Q: The target is a DUF814 domain-containing protein from Bacteroidota.

Target sequence: MKQPNNTRKEKEVFPFKKFIFKEYEIWVGKNAQNNDLLTQKFAHKNDLWLHAKGVSGSHTIIKHKSGKEFTNEIITVAAQIAAYYSKHKGNALAPVSYVLKKYVRKPKGATAGSVVLEREEVLLVQPKLP

Starting antibody Fv, numbered sequentially along each chain: VH: EVKLEESGGGLVQPGGSMKLSCAASGFDFTYSIMDWVRQSPEKGLEWVAEIVIAGGGTAIHYAESVKGRFTVSRDDSKSSVYLQMNSLRAEDTGIYYCSGLFLVYWGQGTLVTVSA VL: QVVLTQSPGIMSASPGEKVTITCSASSSIRHIYWFQQKPGTSPKLWIYSTSNLVSGVPARFRGSGSGTSYSLTISRMEAEDAATYYCQQYYNYPTTFGGGTKLEIK

A model of the two together, with the target as the first chain:
Amino acid sequence: MKQPNNTRKEKEVFPFKKFIFKEYEIWVGKNAQNNDLLTQKFAHKNDLWLHAKGVSGSHTIIKHKSGKEFTNEIITVAAQIAAYYSKHKGNALAPVSYVLKKYVRKPKGATAGSVVLEREEVLLVQPKLP
Amino acid sequence: EVKLEESGGGLVQPGGSMKLSCAASGFDFTYSIMDWVRQSPEKGLEWVAEIVIAGGGTAIHYAESVKGRFTVSRDDSKSSVYLQMNSLRAEDTGIYYCSGLFLVYWGQGTLVTVSA
Amino acid sequence: QVVLTQSPGIMSASPGEKVTITCSASSSIRHIYWFQQKPGTSPKLWIYSTSNLVSGVPARFRGSGSGTSYSLTISRMEAEDAATYYCQQYYNYPTTFGGGTKLEIK
């Protein structure tokens, strides 16, 4: 007699920090390995990638929404979050790099969490959470 | 609390060399992003060079006008950044500022005069 | 590289006058940064990310603009506002500054 085939669903734990701002989701890595998971496996080419410039910090992703542009408002909020989860956290102002994910590369042999940007824009923000 | 202090400026002949120093204090991560900016009456403010330490590597960028002649370096044990200037020209004359945290903090500047 | 063109190069304003300084970019950018410099001192970051005043900057200052056209406005000129103002951009390397606008009090 055959039991119903319930392939046991693994309980999926969302592996990143998650913020919702208006209609956008912002995902944040928790450590170097988790940053690689976020950037290399979960981020799509048209997502926006953000990271505090010149210091250690979490990778931050704004998930792309079809038919919507990344506004300066959402970029600012995500940049503030990226600065908050970085060694810039204690600064009054912090520089944050941002670029579409498709311009973020991980070179062969690079350490966990390390990437190279093919281009970037920079924004000064106050480190803070929404 | 954050202090940036430039030194090493002075008078130098065209073709000569000079090394500028910038001592930083007041926060650790200023050594992660340090810039040199110069100012002259003719050109106003002009970015010169940046040195960034991130992730385990060092990234260095130069303005096109100084590539091959200027070298930026840092000594983290002394909280200092340096600008080695070679093959100096009259157009390199100006006040040289050290700047931190991507142009948020500025020193008082040191004057470089390139004149025969 | 992105070229920033400021206008005017020099201007004077009487106390209480509205002042507008413009900064044009050679290609579209997202934000402009403004620095104030008085004689004998280093530049100070004055307005960041187009429209945000640095702490301590008087509320009579305003930054605005988008794309290739940006401005700094003083709603009512004060004697202490006499300075040279520079716009600056972070697009990619090299970062560039405008040529400056010297603002004098009449």

All structures and binding outcomes here are computed predictions, not measurements.

Design 1 makes the heavy-chain edits H:L101Q and H:F102W and the light-chain edit L:Y33D. Is binding preserved?

A: No, predicted binding falls sharply. In CDR-H3, H:Q101 hydrogen-bonds to N91 of the target (whose residues carry no prefix) but loses P95, while H:W102 keeps the phenylalanine's partners. In CDR-L1, L:D33 gives up the tyrosine's packing and backbone hydrogen bond with L124. L:R30 also loses N72 and I75, and L:Y93 its bond to K53. No single edit can be blamed.

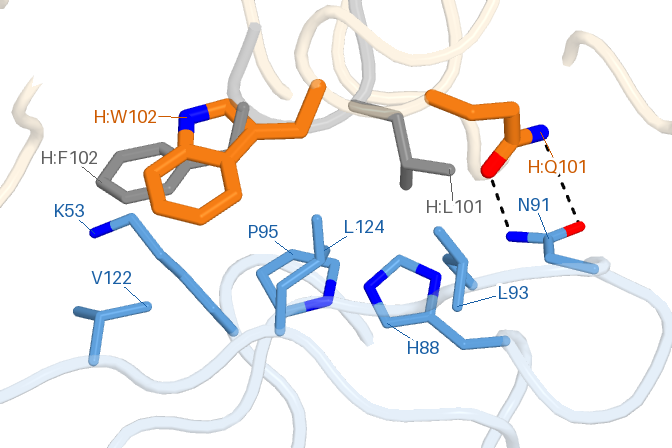
H:F102W and H:L101Q near K53, N91 and P95, with old side chains gray, new ones orange and target residues blue. In every panel, a dashed line is a polar contact in that particular model; the text follows the consensus of the predictions, so the two can differ.

Q: Design 2 makes H:G56D in CDR-H2. What is its effect?

A: Unfavourable: predicted binding suffers. The glycine has no steady contact, and the aspartate only grazes S114 and V115. The contacts offer no clear reason for the drop.

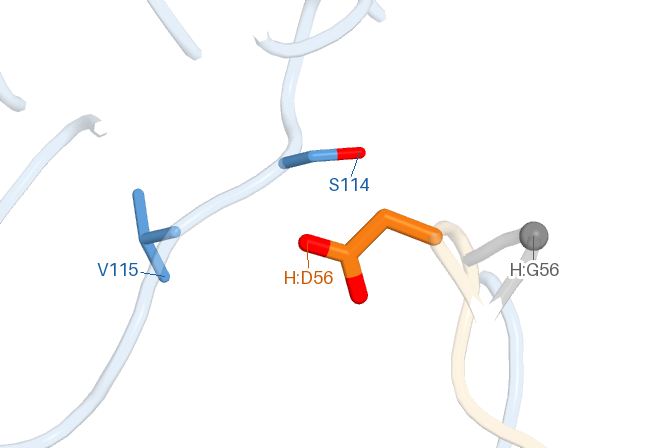
H:G56D beside S114 and V115.

Q: Does design 3, with H:F29L, H:F102V and L:H31K, give the target a stronger partner?

A: No, a weaker one is predicted. H:L29 in CDR-H1 newly reaches V55 and K87. H:V102 keeps K53 and P95 but leaves V122, which gains a backbone hydrogen bond with L:Y90. In CDR-L1, L:K31 loosens the histidine's hold on L123, perhaps because a charge suits leucine poorly, and L:R30 loses its bond to N72.

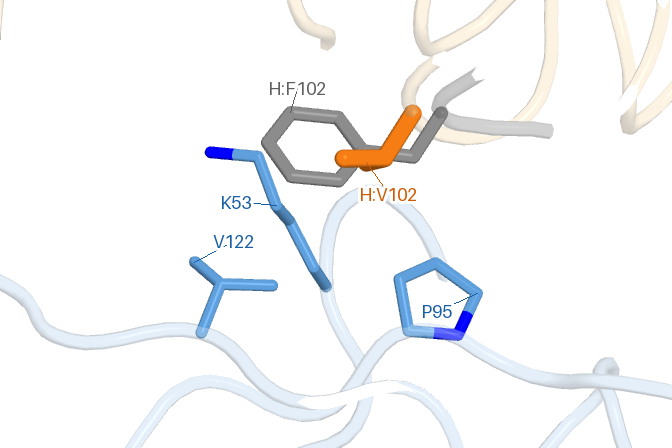
H:F102V with K53, P95 and V122.

Q: Does binding survive H:A54T, L:Y33M and L:Y48Q in design 4?

A: No, it is predicted to be far weaker, and the complex cannot be modelled reliably. H:A54 in CDR-H2 has no steady contact to lose. However, L:Y33 and the framework residue L:Y48 both lie against L124, so removing both rings plausibly strips that leucine of its cover.

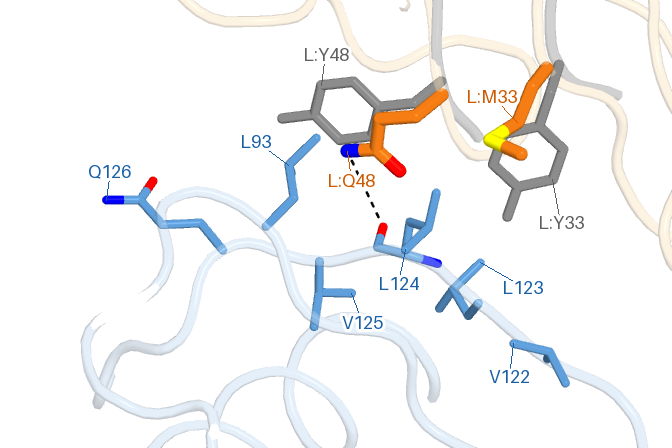
L:Y48Q and L:Y33M around L93 and L124.

Q: How does H:F102A affect design 5?

A: Favourably: predicted binding improves, making this the incumbent. Alanine keeps P95 while giving up K53 and V122. H:V52 now meets K53, and L:Y90 forms a backbone hydrogen bond with V122. The phenylalanine may have kept the partners from settling together.

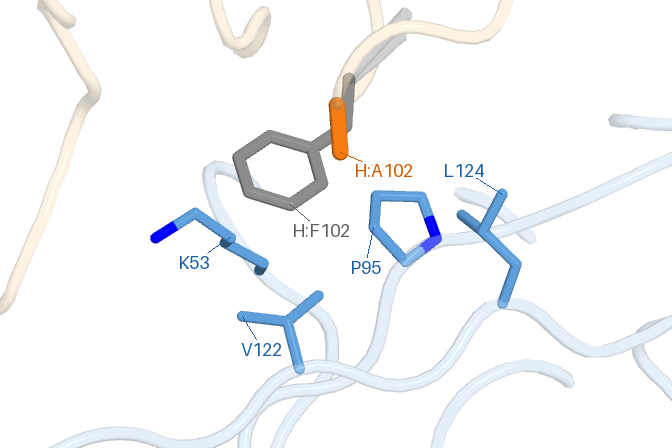
H:F102A with K53, P95 and V122.

Q: Design 6 adds H:G56D, L:Y90F and L:Y91K. Is it a stronger partner than the incumbent?

A: Yes, it is predicted to be stronger, and all three edits carry forward. Unlike in design 2, H:D56 hydrogen-bonds to T111 and S114. In CDR-L3, L:F90 keeps the backbone bond to V122 and adds hydrophobic contact with L124. L:K91 rests against E121 as the tyrosine did, now with a complementary charge. Their separate contributions are unknown.

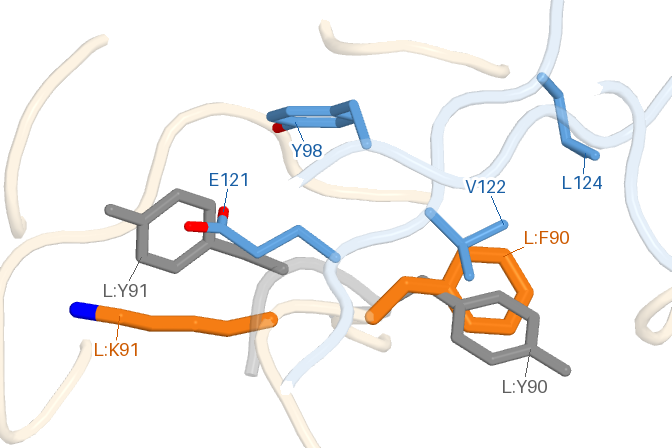
L:Y90F and L:Y91K near E121, V122 and L124.

Q: Is binding preserved in design 7, with H:I33A, L:H31F and L:T95W?

A: Preserved and improved, by prediction, so this becomes the incumbent. L:F31 extends the histidine's L123 contact to N72 and I75. L:W95 in CDR-L3 reaches V122, where threonine had no steady contact, and L:K91 forms a salt bridge with E121. Better coverage of hydrophobic side chains may outweigh the loss of G54 and P95 by H:A33 in CDR-H1, which only brushes K53.

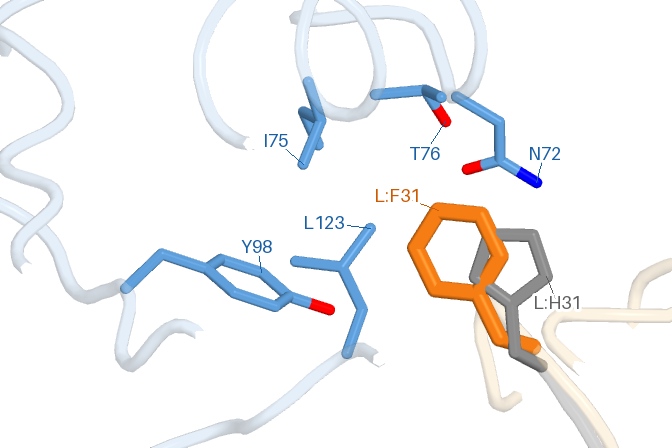
L:H31F with N72, I75 and L123.

Q: What is the effect of H:Y31F, H:V104Q and L:K91E in design 8?

A: Neutral: predicted binding is about the same, and the incumbent stays. H:F31 in CDR-H1 retains V55 and K87. H:Q104 in CDR-H3 keeps L124 and bonds to the backbone of L93. L:E91 turns the E121 salt bridge into a like-charge pairing, and L:F31 loses I75. Gains and losses may cancel.

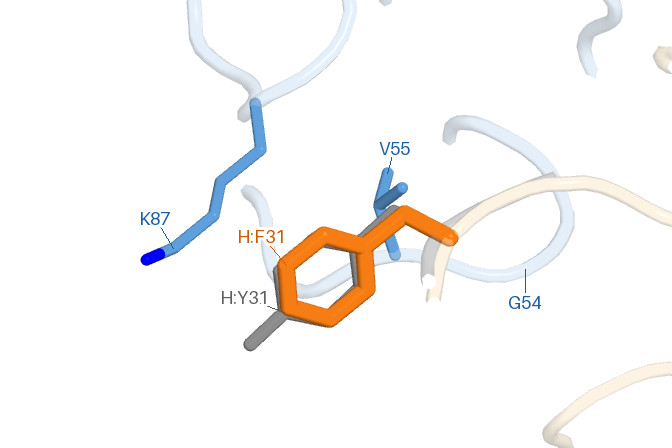
H:Y31F beside V55 and K87.

Q: Do H:I53V, H:A102K and L:S49R make design 9 a stronger partner?

A: No, a much weaker one is predicted. H:V53 in CDR-H2 skims G54, as isoleucine did. L:R49 in CDR-L2 keeps the serine's backbone bond to L124 and adds T76, L123 and V125. H:K102 restores bulk and brings a positive charge against K53, a plausible cost. H:V104 loses L124, and H:D56 loosens from T111.

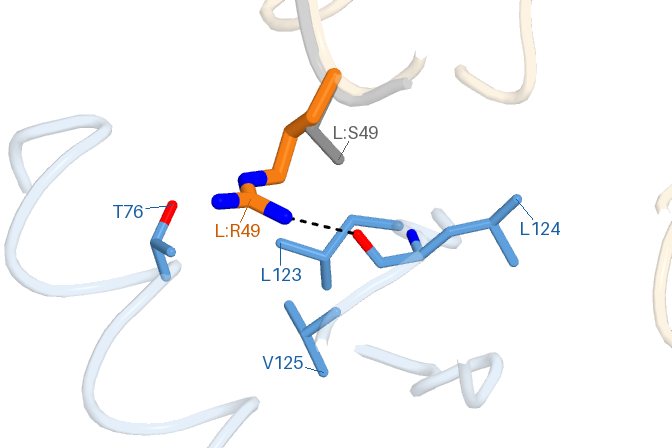
L:S49R with T76, L123, L124 and V125.

Q: Does design 10 preserve binding with H:D56L, L:S49L and L:Y93R?

A: Yes, essentially, in the prediction; the incumbent stays. H:L56 trades hydrogen bonds for contact with P107 and A110, and L:L49 trades its bond for contact with L123 and L124. In CDR-L3, L:R93 replaces a hydrogen bond to K53 with a like-charge approach, perhaps offset by its new salt bridge to E120.

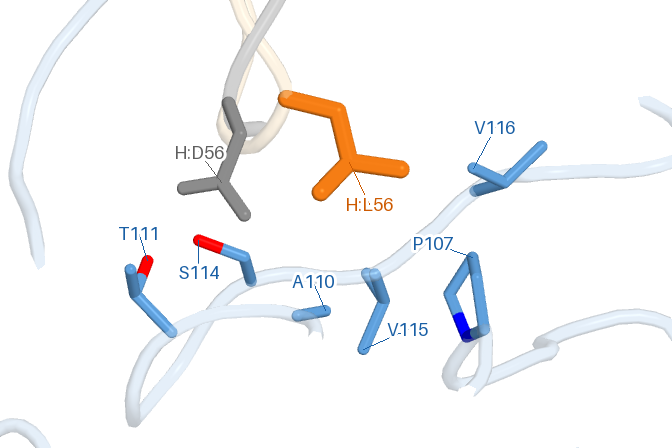
H:D56L near P107, A110, T111 and S114.

Q: How do H:Y31I, H:I53A and H:D56G affect design 11?

A: Predicted binding hardly changes, so none is kept. H:I31 holds V55 and K87 and adds H88, suggesting that a ring is optional there. H:A53 still just grazes G54, and H:G56 gives up the bonds to T111 and S114.

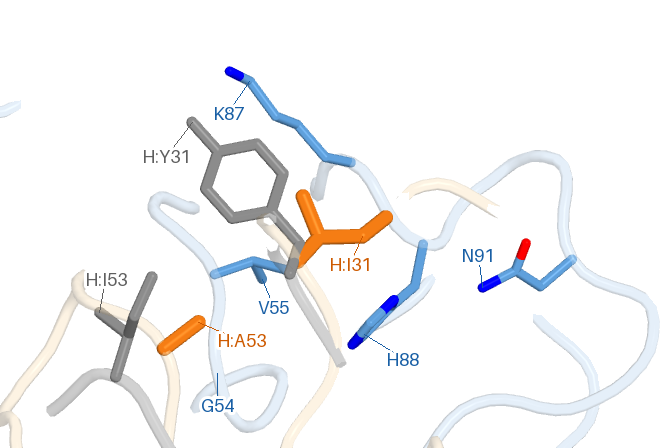
H:Y31I and H:I53A near G54, V55, K87 and H88.

Q: Is design 12, with H:G55S, L:F31I and L:Y33R, a stronger partner?

A: No, it is predicted to be far weaker. H:S55 in CDR-H2 gains a hydrogen bond to S114, but H:D56 loses T111. L:I31 keeps L123 without reaching N72 or I75, and L:R33 touches L124 without the tyrosine's backbone bond. Losing both aromatic rings is a plausible cause.

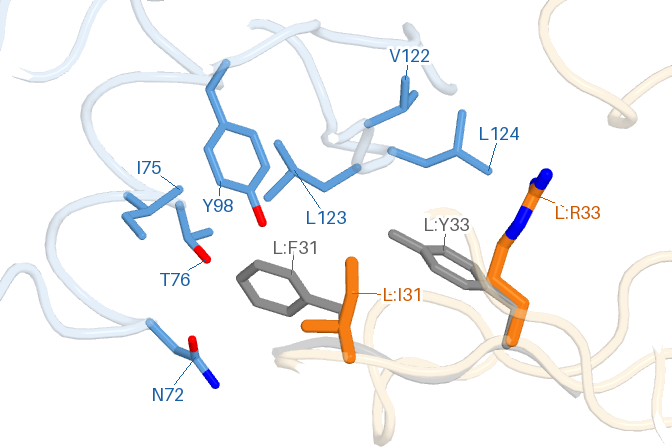
L:F31I and L:Y33R near N72, I75, L123 and L124.

Q: Is binding preserved with H:D56N alone in design 13?

A: Yes, predicted binding is level with the incumbent, which stays. Asparagine loses the bonds to T111 and S114 and only skims that loop, so those bonds appear to add little.

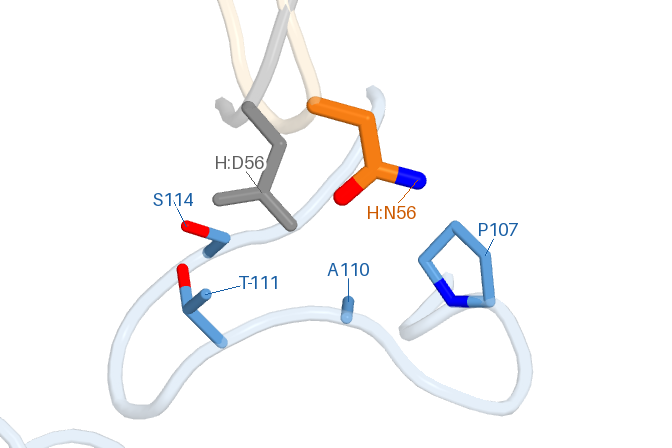
H:D56N with P107, A110, T111 and S114.

Q: What do H:I53T, H:A102W and L:S49Y do in design 14?

A: Predicted binding suffers badly, and no dependable arrangement emerges, leaving the new contacts unknown. H:I53 has only a marginal G54 contact to lose. The other edits replace small residues beside P95 and L124 with large rings, so crowding is a reasonable guess.

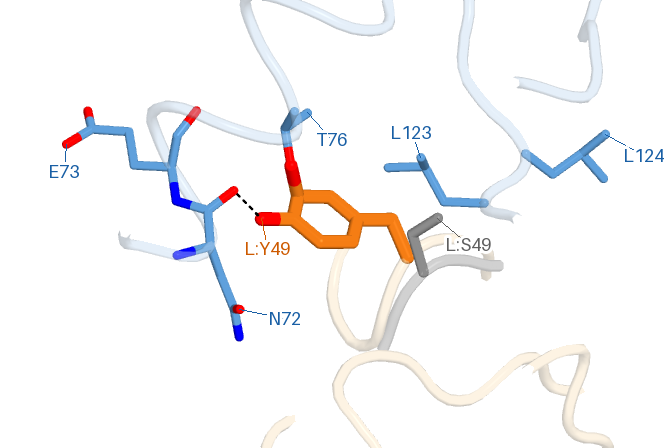
L:S49Y near T76, L123 and L124.

Q: Does design 15, with H:A33D, H:I53L and H:G55Y, make a stronger partner?

A: No, an equivalent one is predicted, and the incumbent stays. H:D33 gains a salt bridge to K53, H:L53 remains at the fringe of G54, and H:Y55 finds no steady contact where glycine brushed S114 and V115. H:D56 loses T111. The added charge pair brings no net gain in this combination.

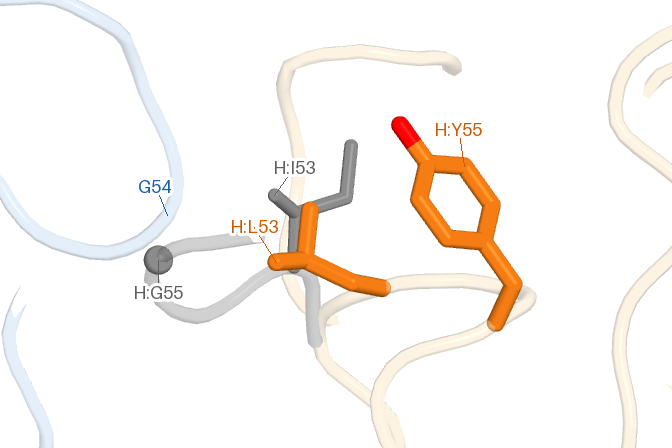
H:G55Y and H:I53L near G54, with the old binder laid onto the new pose.

Q: Does binding hold in design 16, with H:Y31F, H:D56E and L:S49A?

A: Yes, it is predicted to be much the same, and the incumbent stays. H:F31 again keeps V55 and K87, while H:E56 bonds to T111 but not S114. L:A49 loses the backbone bond to L124, which seems dispensable, and L:F31 slips off I75.

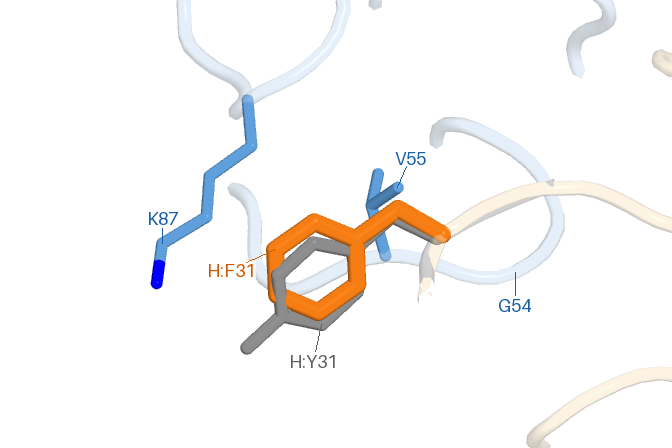
H:Y31F next to V55 and K87.

Q: What is the effect of H:D56G alone in design 17?

A: Neutral: predicted binding is about unchanged, and the incumbent stays. Glycine drops the hydrogen bonds and merely brushes S114. The aspartate thus seems unnecessary here, hinting that design 6 owes more to its light-chain edits.

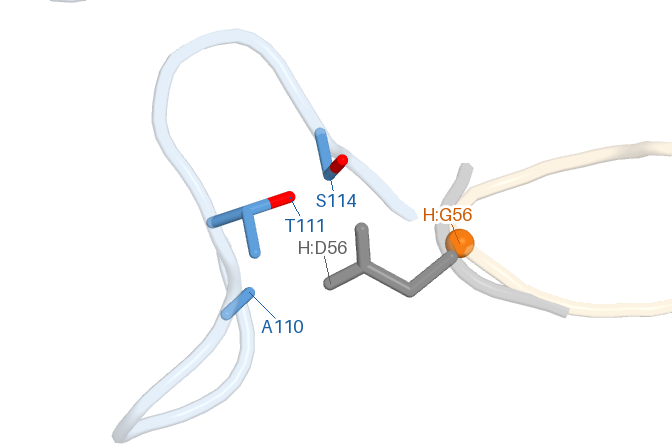
H:D56G with A110, T111 and S114.

Q: Which design is best overall?

A: Design 7, with a confidently modelled interface and predicted binding far better than the start. It carries H:I33A, H:G56D, H:F102A, L:H31F, L:Y90F, L:Y91K and L:T95W.

Final sequence: VH: EVKLEESGGGLVQPGGSMKLSCAASGFDFTYSAMDWVRQSPEKGLEWVAEIVIAGDGTAIHYAESVKGRFTVSRDDSKSSVYLQMNSLRAEDTGIYYCSGLALVYWGQGTLVTVSA VL: QVVLTQSPGIMSASPGEKVTITCSASSSIRFIYWFQQKPGTSPKLWIYSTSNLVSGVPARFRGSGSGTSYSLTISRMEAEDAATYYCQQFKNYPWTFGGGTKLEIK

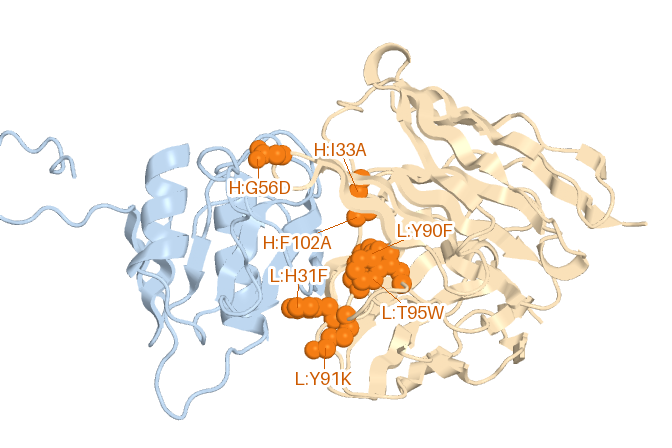
The final complex, with the target pale blue, the binder pale orange and side chains that differ from the start as orange spheres.

Q: What does this target want from a binder?

A: The predictions favour aromatic cover for the V122–L124 strand: L:F90 and L:W95 at V122, L:F31 across L123 and I75, and L:Y33 and L:Y48 at L124. Every design replacing L:Y33 fares far worse, though always alongside other edits.

They also favour a small residue at H:102 beside P95, where alanine gives the only gain traced to a single edit. Hydrophobic side chains at H:101 and H:31 meet P95 and V55. Around these, L:R30 bonds to N72, H:E50 and L:Y93 engage K53, and L:K91 pairs with E121, although that salt bridge appears replaceable. H:56 accepts varied side chains in the improved background.

The predictions argue against bulk or positive charge at H:102 and against removing the rings at L:31, L:33 and L:48. Arginine and tyrosine at L:49 are suspect too, though neither is tested alone.